# Editing a minibinder against ribosomal protein bL25

How do you fit a small helical protein against a surface that mixes exposed aromatic rings, backbone polar groups and charges of both signs? That is the problem posed by this site on large ribosomal subunit protein bL25 from Bacteroidota.

Target sequence: MKTIELSAALRTETGKKAAKQARKSELVPAIIYGAGENIMISLNEKEVNKVIYTPNVYLIKVNIDGKVYDTILKEVQFHPVTDKVLHIDLFRVLADKPVTVALPVNLVGQAEGVKMGGRLLQVVRKIRVNGLVNNLPDSIDVDVTNLALGKSIMVGELNFEGFNIVEPKSMVIATIKATRASREAAQQQEEE

Starting binder, 64 residues: QFDLEGLTNSELSRMMDEVEEAIAYAEENPSPENRRALRYLRRLYVRLYRVDRESGIYRDADPQ

Predicted starting complex, target first:
């Protein structure tokens, strides 16, 4: 997995008073959980934006006064009116415990269906996987080279070592849609 | 503004990718215009995120 380090401070106040500190609008309250202990922290908003508004999925190394916690972003709460980030949930990762992470899908290869004039449509952006963090890739690379016109590739066709895909086998990842141009091109080739 | 609930899963996926690319560009190239664009783009991202999270894979009308 890709890594990023964020600096954090322990929160000295909890509840609504801490959330109402308008002078600290550069800070985002967060919690680290999942290993028997809840750690309440504040993160810098600009740093947080780098892990929220991104296709990348990070192993987030949270540094609190020199102590580093390995975490995964689990939940983001956005304000219903302003759309600002209100709160972040970080799941603590341990090297010997499996975690479930939604990893980004990366379609690779030039599909045969596209060469025939079809349109490649990516249906899902992320696929949930379960495994040890050291066995998790940066992304799920799905080879579409042999994907034919009018065909789809589904989760059940994927096979990876070191982790399990936890999505339904019938989940469509990508499809090649036939177009009027692709049908006309195919007919023209046959008549040649 | 735009009816995001009417998007297919593939349309939503494309829009989120484009918005994320635009955000990355604006963050790498700071300017007064790009800072304004970032505020708009991040709000659009949040709207798309909510639709994506609520709808899941069952939004696409006809995956073939």
């Amino acid at each position: 997995m890709k890594t990023i380090e964020l600096s954090a401070a322990l929160r000295t106040e909890t509840g609504k008073k801490a959330a109402k500190q308008a002078r600290k609008s550069e800070l985002v309250p967060a919690i680290i959980y999942g290993a028997g202990e809840n750690i309440m922290i504040s993160l810098n908003e600009k740093e947080v934006n780098k892990v929220i508004y991104t296709p990348n999925v990070y192993l987030i190394k949270v540094n609190i006064d020199g102590k580093v916690y390995d975490t995964i972003l689990k939940e983001v709460q956005f304000h219903p009116v302003t759309d600002k980030v209100l709160h972040i949930d970080l799941f603590r990762v341990l090297a010997d415990k499996p975690v479930t992470v939604a990893l980004p899908v990366n379609l690779v290869g030039q599909a045969e269906g596209v060469k025939m004039g079809g349109r490649l449509l990516q249906v899902v952006r992320k696929i949930r996987v379960n495994g040890l963090v050291n066995n998790l890739p940066d992304s799920i690379d799905v080879d579409v080279t042999n994907l034919a016109l009018g065909k789809s590739i589904m989760v059940g066709e994927l096979n990876f070592e070191g982790f399990n895909i936890v999505e339904p086998k019938s989940m469509v990842i990508a499809t090649i849609k036939a177009t009027r141009a692709s049908r006309e091109a195919a007919q023209q080739q046959e008549e040649e | 503004q735009f009816d995001l609930e009417g998007l297919t899963n593939s349309e939503l996926s494309r829009m989120m990718d484009e918005v994320e690319e635009a955000i990355a560009y604006a963050e790498e190239n700071p300017s007064p215009e790009n800072r304004r664009a970032l505020r708009y783009l991040r709000r659009l991202y949040v709207r798309l995120y909510r639709v994506d999270r609520e709808s899941g894979i069952y939004r696409d009308a006809d995956p073939q």

All structures and binding effects here are computed, not measured. Each variant is compared with the parent sequence, meaning the best design up to that point, and every edit is on the binder.

## Arg43 to Glu, Tyr49 to Arg, Arg50 to Leu, Gln64 to Arg

On helix 2, Arg43 and Arg50 both form salt bridges with target Asp83 and hydrogen-bond to nearby target backbone. Tyr49 rests on target Phe78, while terminal Gln64 has no lasting partner.

Predicted affinity after these edits stands far below that of the parent sequence, and no reliable bound arrangement emerges. Removing both arginines and putting an acid near Asp83 is a plausible cause, though no edit is isolated.

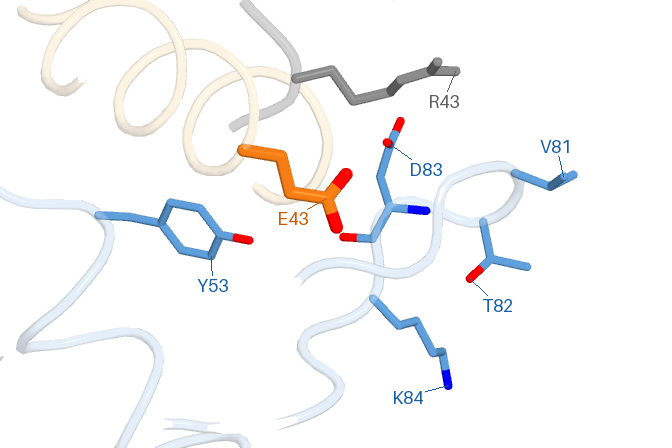
Arg43 to Glu, with the old side chain gray, the new one orange, and target residues including Val81 and Asp83 blue. The close-ups each come from a single predicted structure, whose polar contacts are dashed; the discussion ignores those that don't recur across predictions.

## Arg53 to Leu

Arg53, further along helix 2, pairs with target Glu75. Here's what leucine does to this binder: it leaves predicted affinity about unchanged. The salt bridge disappears and the binder shifts, suggesting that this charge pair contributes little overall. Arg53 stays.

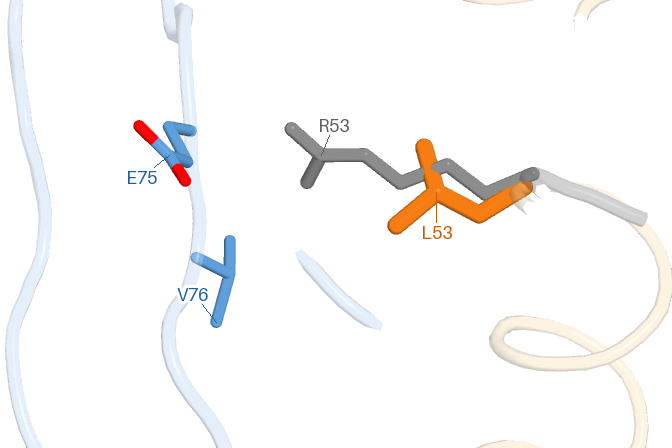
Arg53 to Leu, with target Glu75 and Val76.

## Glu20 to Leu, Arg50 to Glu, Ile57 to Val, Gln64 to Trp

Glu20 on helix 1 lies against target Thr54 and Pro55 and pairs with target Arg125. Arg50 bridges to target Asp83, loop residue Ile57 touches target Val124 and Met171, and Gln64 is free.

In the modelled complex, this variant binds far less favorably than the parent sequence, with no dependable placement. Reversing a charge beside Asp83 could introduce repulsion, but the other edits may share the blame.

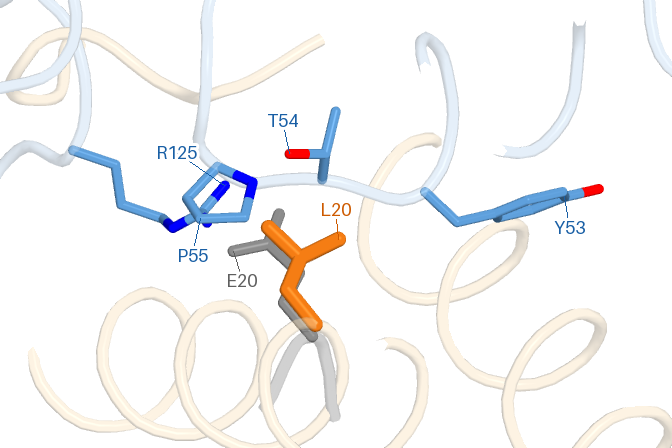
Glu20 to Leu, overlaid on the earlier pose, with target Thr54, Pro55 and Arg125.

## Glu20 to His, Tyr49 to Arg

These edits replace the helix 1 acid beside target Thr54, Pro55 and Arg125, and the helix 2 ring on target Phe78. Predicted affinity afterward stands far above that of the parent sequence, so both are carried forward.

His20 keeps the Thr54 and Pro55 packing and hydrogen-bonds to the backbone of target Tyr53. Arg49 lies across target Val76 and Phe78. The binder shifts, letting its Asn9 and Ser10 bond to the backbone of target Val123 and Gln122, respectively. Target Arg125 loses its salt bridges to binder Asp17 and Glu20 and packs against binder Leu12 in place of Met16. The new backbone bonds may outweigh the lost contacts, but neither edit can be credited alone.

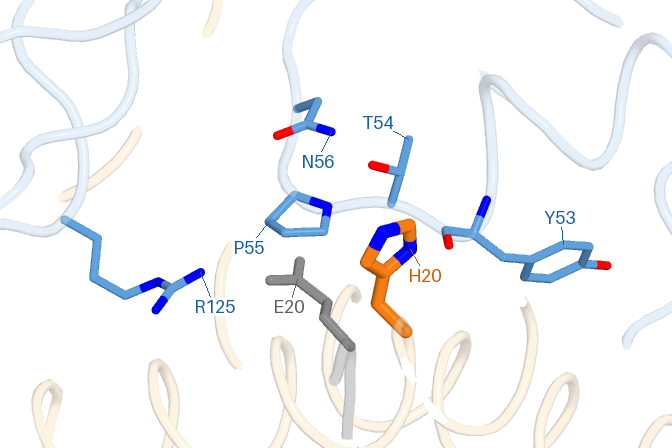
Glu20 to His, with target Tyr53, Thr54, Pro55 and Arg125.

## Val46 to Phe

Val46 sits on helix 2 against target Phe78 and Asp83. Phenylalanine here lowers predicted affinity sharply, leaving no trustworthy pose. The likely reason is size: valine fits a space that probably cannot take a ring. Val46 stays.

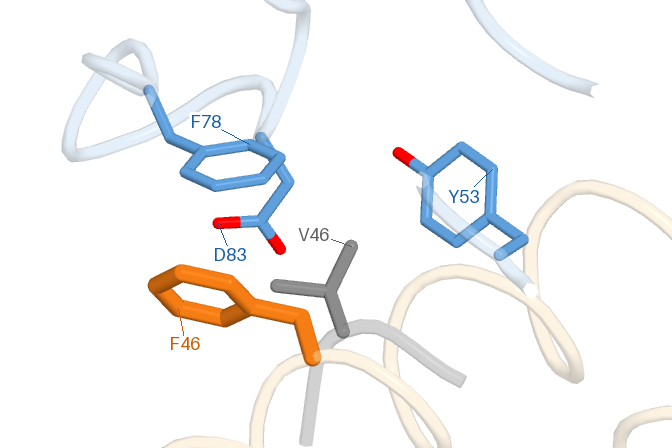
Val46 to Phe, with target Tyr53, Phe78 and Asp83.

## Pro63 to Ile

Pro63, in the binder's tail, makes no consistent target contact. The isoleucine variant is modelled to bind about as favorably as the parent sequence. Ile63 reaches target Phe91, while binder Ala61 loses its backbone hydrogen bond to target Lys74. These changes may cancel or both be minor, and the edit is dropped.

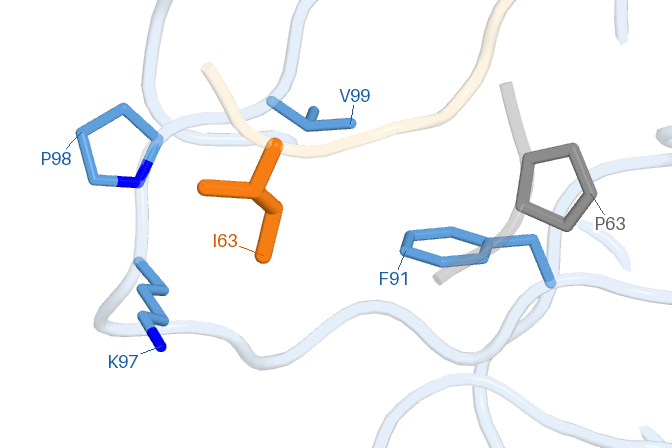
Pro63 to Ile, with the old binder overlaid on the new pose near target Phe91 and Pro98.

## Asp62 to Phe

Asp62, also in the tail, only grazes target Lys74. Computed affinity after the edit stands roughly level with that of the parent sequence. Phe62 finds no stable partner, and the Ala61 bond goes again. A ring with nothing to cover presumably offers little, and it is not kept.

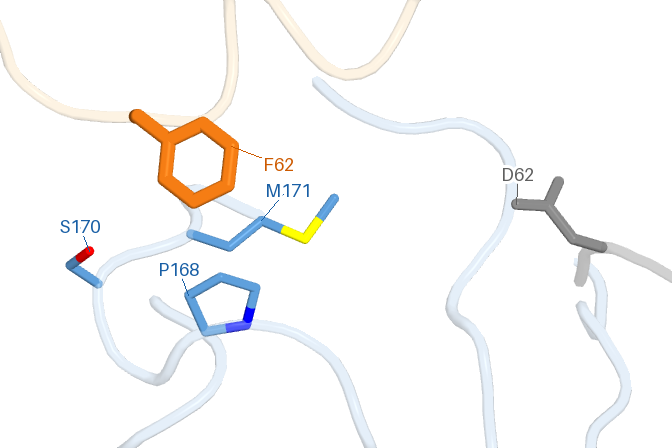
Asp62 to Phe, with the old binder overlaid on the new pose near target Pro168, Ser170 and Met171.

## Asp17 to Phe

Asp17 on helix 1 now just brushes target Pro55. Here's what phenylalanine does: it keeps predicted affinity about the same. The ring makes equally faint contact, so the position appears peripheral in this pose. Asp17 remains.

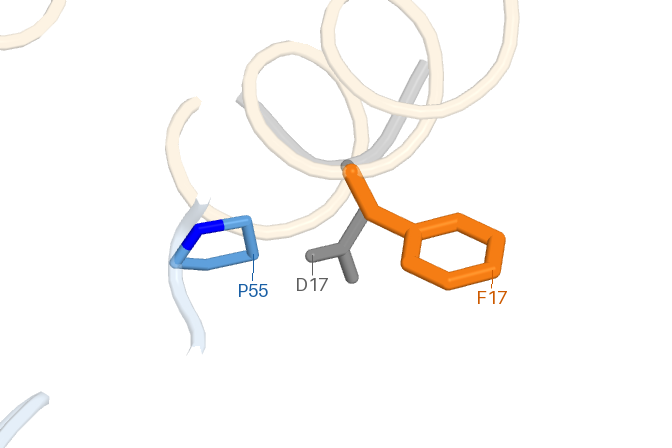
Asp17 to Phe, with target Pro55.

## Ala61 to Ser

Tail residue Ala61 hydrogen-bonds through its backbone to target Lys74. In the computed complex, the serine variant binds about as well as the parent sequence. Ser61 has no persistent contact, while binder Asn9 gains packing against target Val123. The Lys74 bond again looks dispensable, and the parent sequence stands.

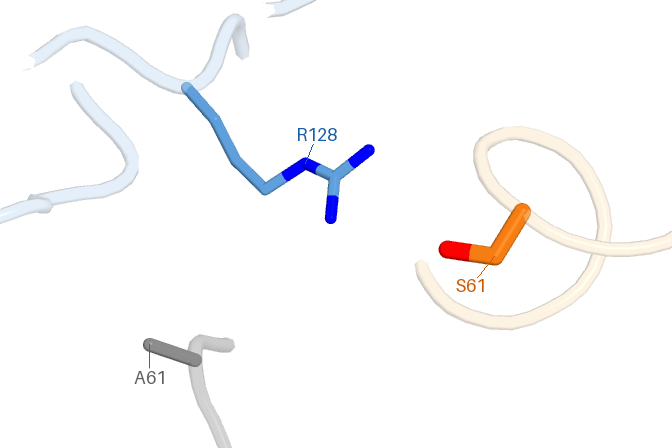
Ala61 to Ser, with the old binder overlaid on the new pose near target Arg128.

## Pro63 to Asn

This time the unengaged Pro63 becomes polar. Predicted affinity stays about level with that of the parent sequence. Asn63 is likewise unengaged and the Ala61 bond is lost, consistent with a tail tip that matters little. The edit is dropped.

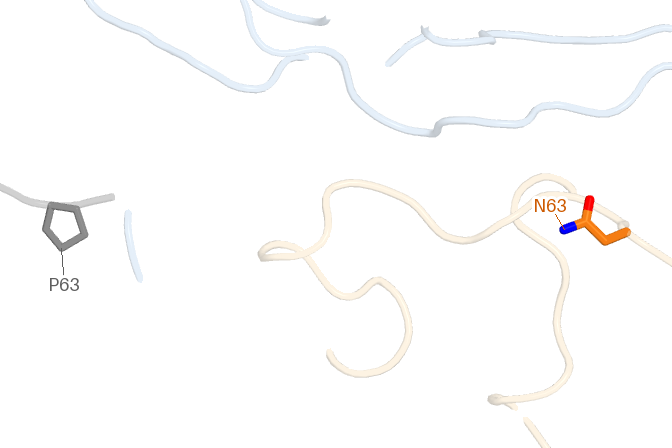
Pro63 to Asn, with the old binder overlaid on the new pose and no target residue close enough to draw.

## Met16 to Ile, Arg49 to Lys, Arg59 to Lys, Asp62 to Gly

Arg49 covers target Val76 and Phe78. The others make glancing contacts: Met16 on helix 1 with target Arg125, and tail residues Arg59 and Asp62 with target Ala102 and Lys74.

Together, these edits lower predicted affinity greatly and are discarded. In a shifted pose, Ile16 packs against Arg125, and Lys59 lies on target Glu75 and makes backbone hydrogen bonds with Val76 and Phe78. However, Lys49 ends up near target Arg125 and Lys126, and binder Arg53 loses its salt bridge. Repulsion in this arrangement may contribute, though the four effects cannot be separated.

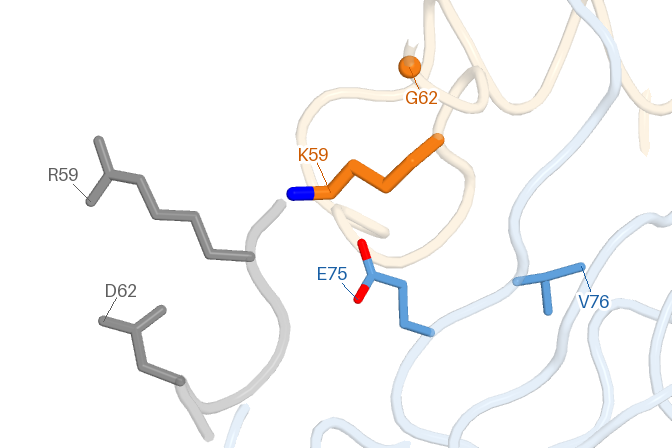
Arg59 to Lys and Asp62 to Gly, with the old binder overlaid on the new pose near target Glu75 and Val76.

## Ser10 to Met

Ser10, early in helix 1, hydrogen-bonds to the backbone of target Gln122. In the modelled complex, the methionine variant binds more favorably than the parent sequence and replaces it.

Met10 lies along target Leu120, Leu121 and Gln122, while binder Asn9 picks up a bond to the Gln122 backbone. The gain probably comes from burying nonpolar surface while a neighbor takes over serine's polar role.

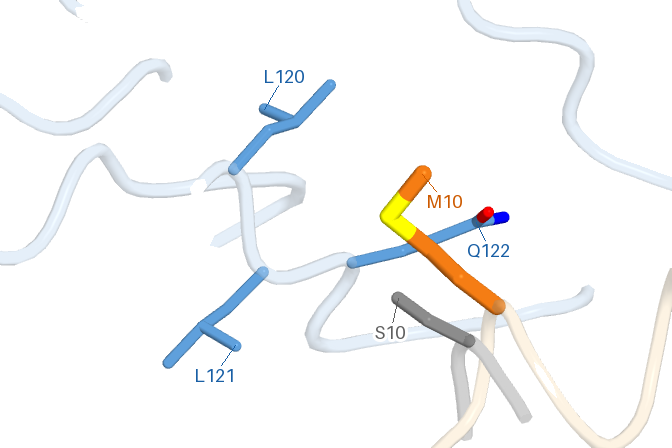
Ser10 to Met, with target Leu120, Leu121 and Gln122.

## Arg49 to Lys

Arg49, against target Val76 and Phe78, is now edited alone. Expected affinity stands about level with that of the parent sequence, which keeps arginine. Lys49 retains only the Phe78 contact, and binder Arg50 gains a bond to the backbone of target His79. Lysine by itself therefore seems unlikely to explain the earlier four-edit loss.

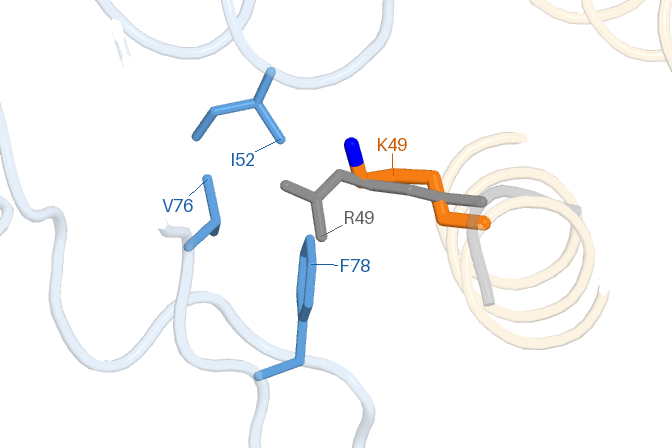
Arg49 to Lys, with target Ile52, Val76 and Phe78.

## Met16 to Ser, Arg50 to Asn

Met16 skims target Arg125, and Arg50 pairs with target Asp83. Changing both cuts predicted affinity steeply, with no convincing bound pose. Every variant that removes Arg50 has fared this way, which points to its salt bridge. Still, it is never edited alone, and both variants lacking Met16 also fare badly.

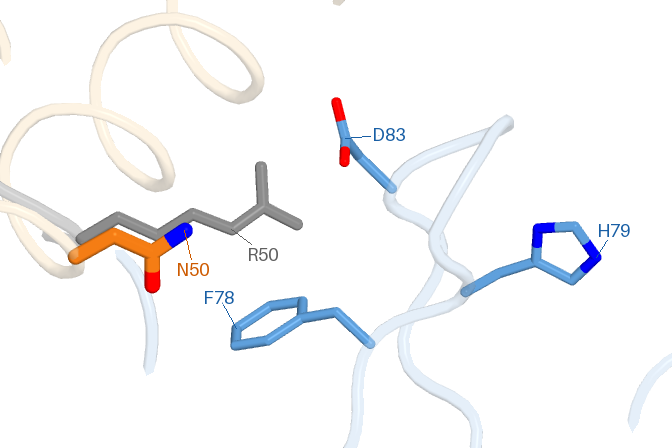
Arg50 to Asn, with target Phe78, His79 and Asp83.

## Arg53 to Glu

This edit reverses the charge that pairs with target Glu75. The variant is predicted to bind about as favorably as the parent sequence and is not kept. Glu53 holds no target contact, perhaps because it can turn toward solvent and avoid repulsion.

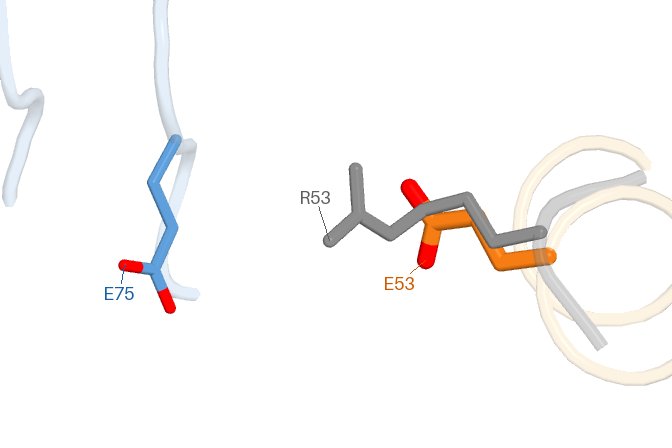
Arg53 to Glu, with target Glu75.

## Tyr45 to Trp, Gly56 to Gln, Ile57 to Gln, Tyr58 to Pro

Tyr45 on helix 2 rests against target Tyr53 and Thr54 and bonds to the latter's backbone. In the following loop, Gly56 is unengaged, Ile57 grazes target Arg128 and Glu167, and Tyr58 touches target Met171.

Predicted affinity after these edits stands above that of the parent sequence, and all four are kept. The pose shifts, with Trp45 covering target Tyr53, Thr54 and Pro55 and hydrogen-bonding to the backbone of target Ile52. Gln56 only brushes target Val124 and Arg125, while Gln57 and Pro58 have no settled partners. Binder Met10 and Arg49 lose target Leu121 and Val76, respectively. The broad indole, with its NH donor, is a plausible source of the gain, but the reshaped loop could also contribute.

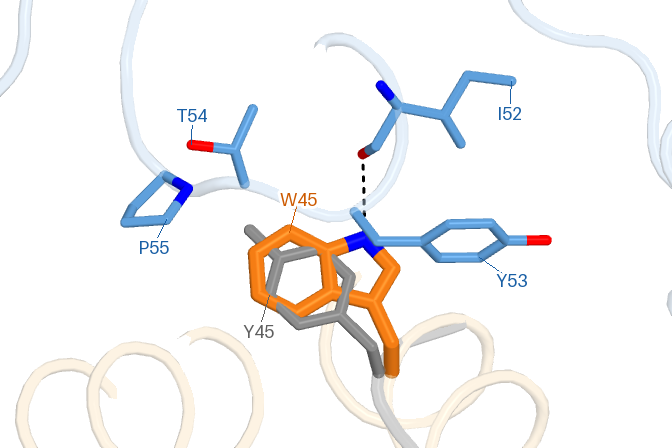
Tyr45 to Trp, with target Ile52, Tyr53, Thr54 and Pro55.

## What this target wants from a binder

The best design carries Ser10 to Met, Glu20 to His, Tyr45 to Trp, Tyr49 to Arg, Gly56 to Gln, Ile57 to Gln and Tyr58 to Pro. It is predicted to bind far better than the start, with a confidently modelled interface.

Final sequence: QFDLEGLTNMELSRMMDEVHEAIAYAEENPSPENRRALRYLRRLWVRLRRVDRESQQPRDADPQ

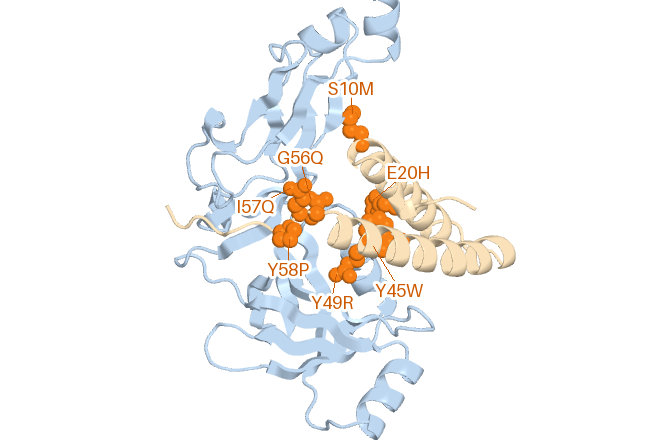
The final complex, with the target pale blue, the binder pale orange and side chains that differ from the start as orange spheres.

The predictions favor packing combined with hydrogen bonds to the target's backbone. Binder His20 and Trp45 supply both around target Ile52 to Pro55, although each arrived with other edits. Along target Leu120 to Val123, a flexible nonpolar side chain at binder position 10 complements polar Asn9.

Around target Phe78 and Asp83, the predictions favor a compact residue like valine at binder position 46, arginines at 43 and 50, and a long side chain such as arginine or lysine at 49. Binder positions 17, 53 and 61 to 63 tolerate the single edits tried. Avoid a bulky ring at 46 and, on the weaker evidence of combined edits, acids facing Asp83 or the loss of binder Arg50 or Met16.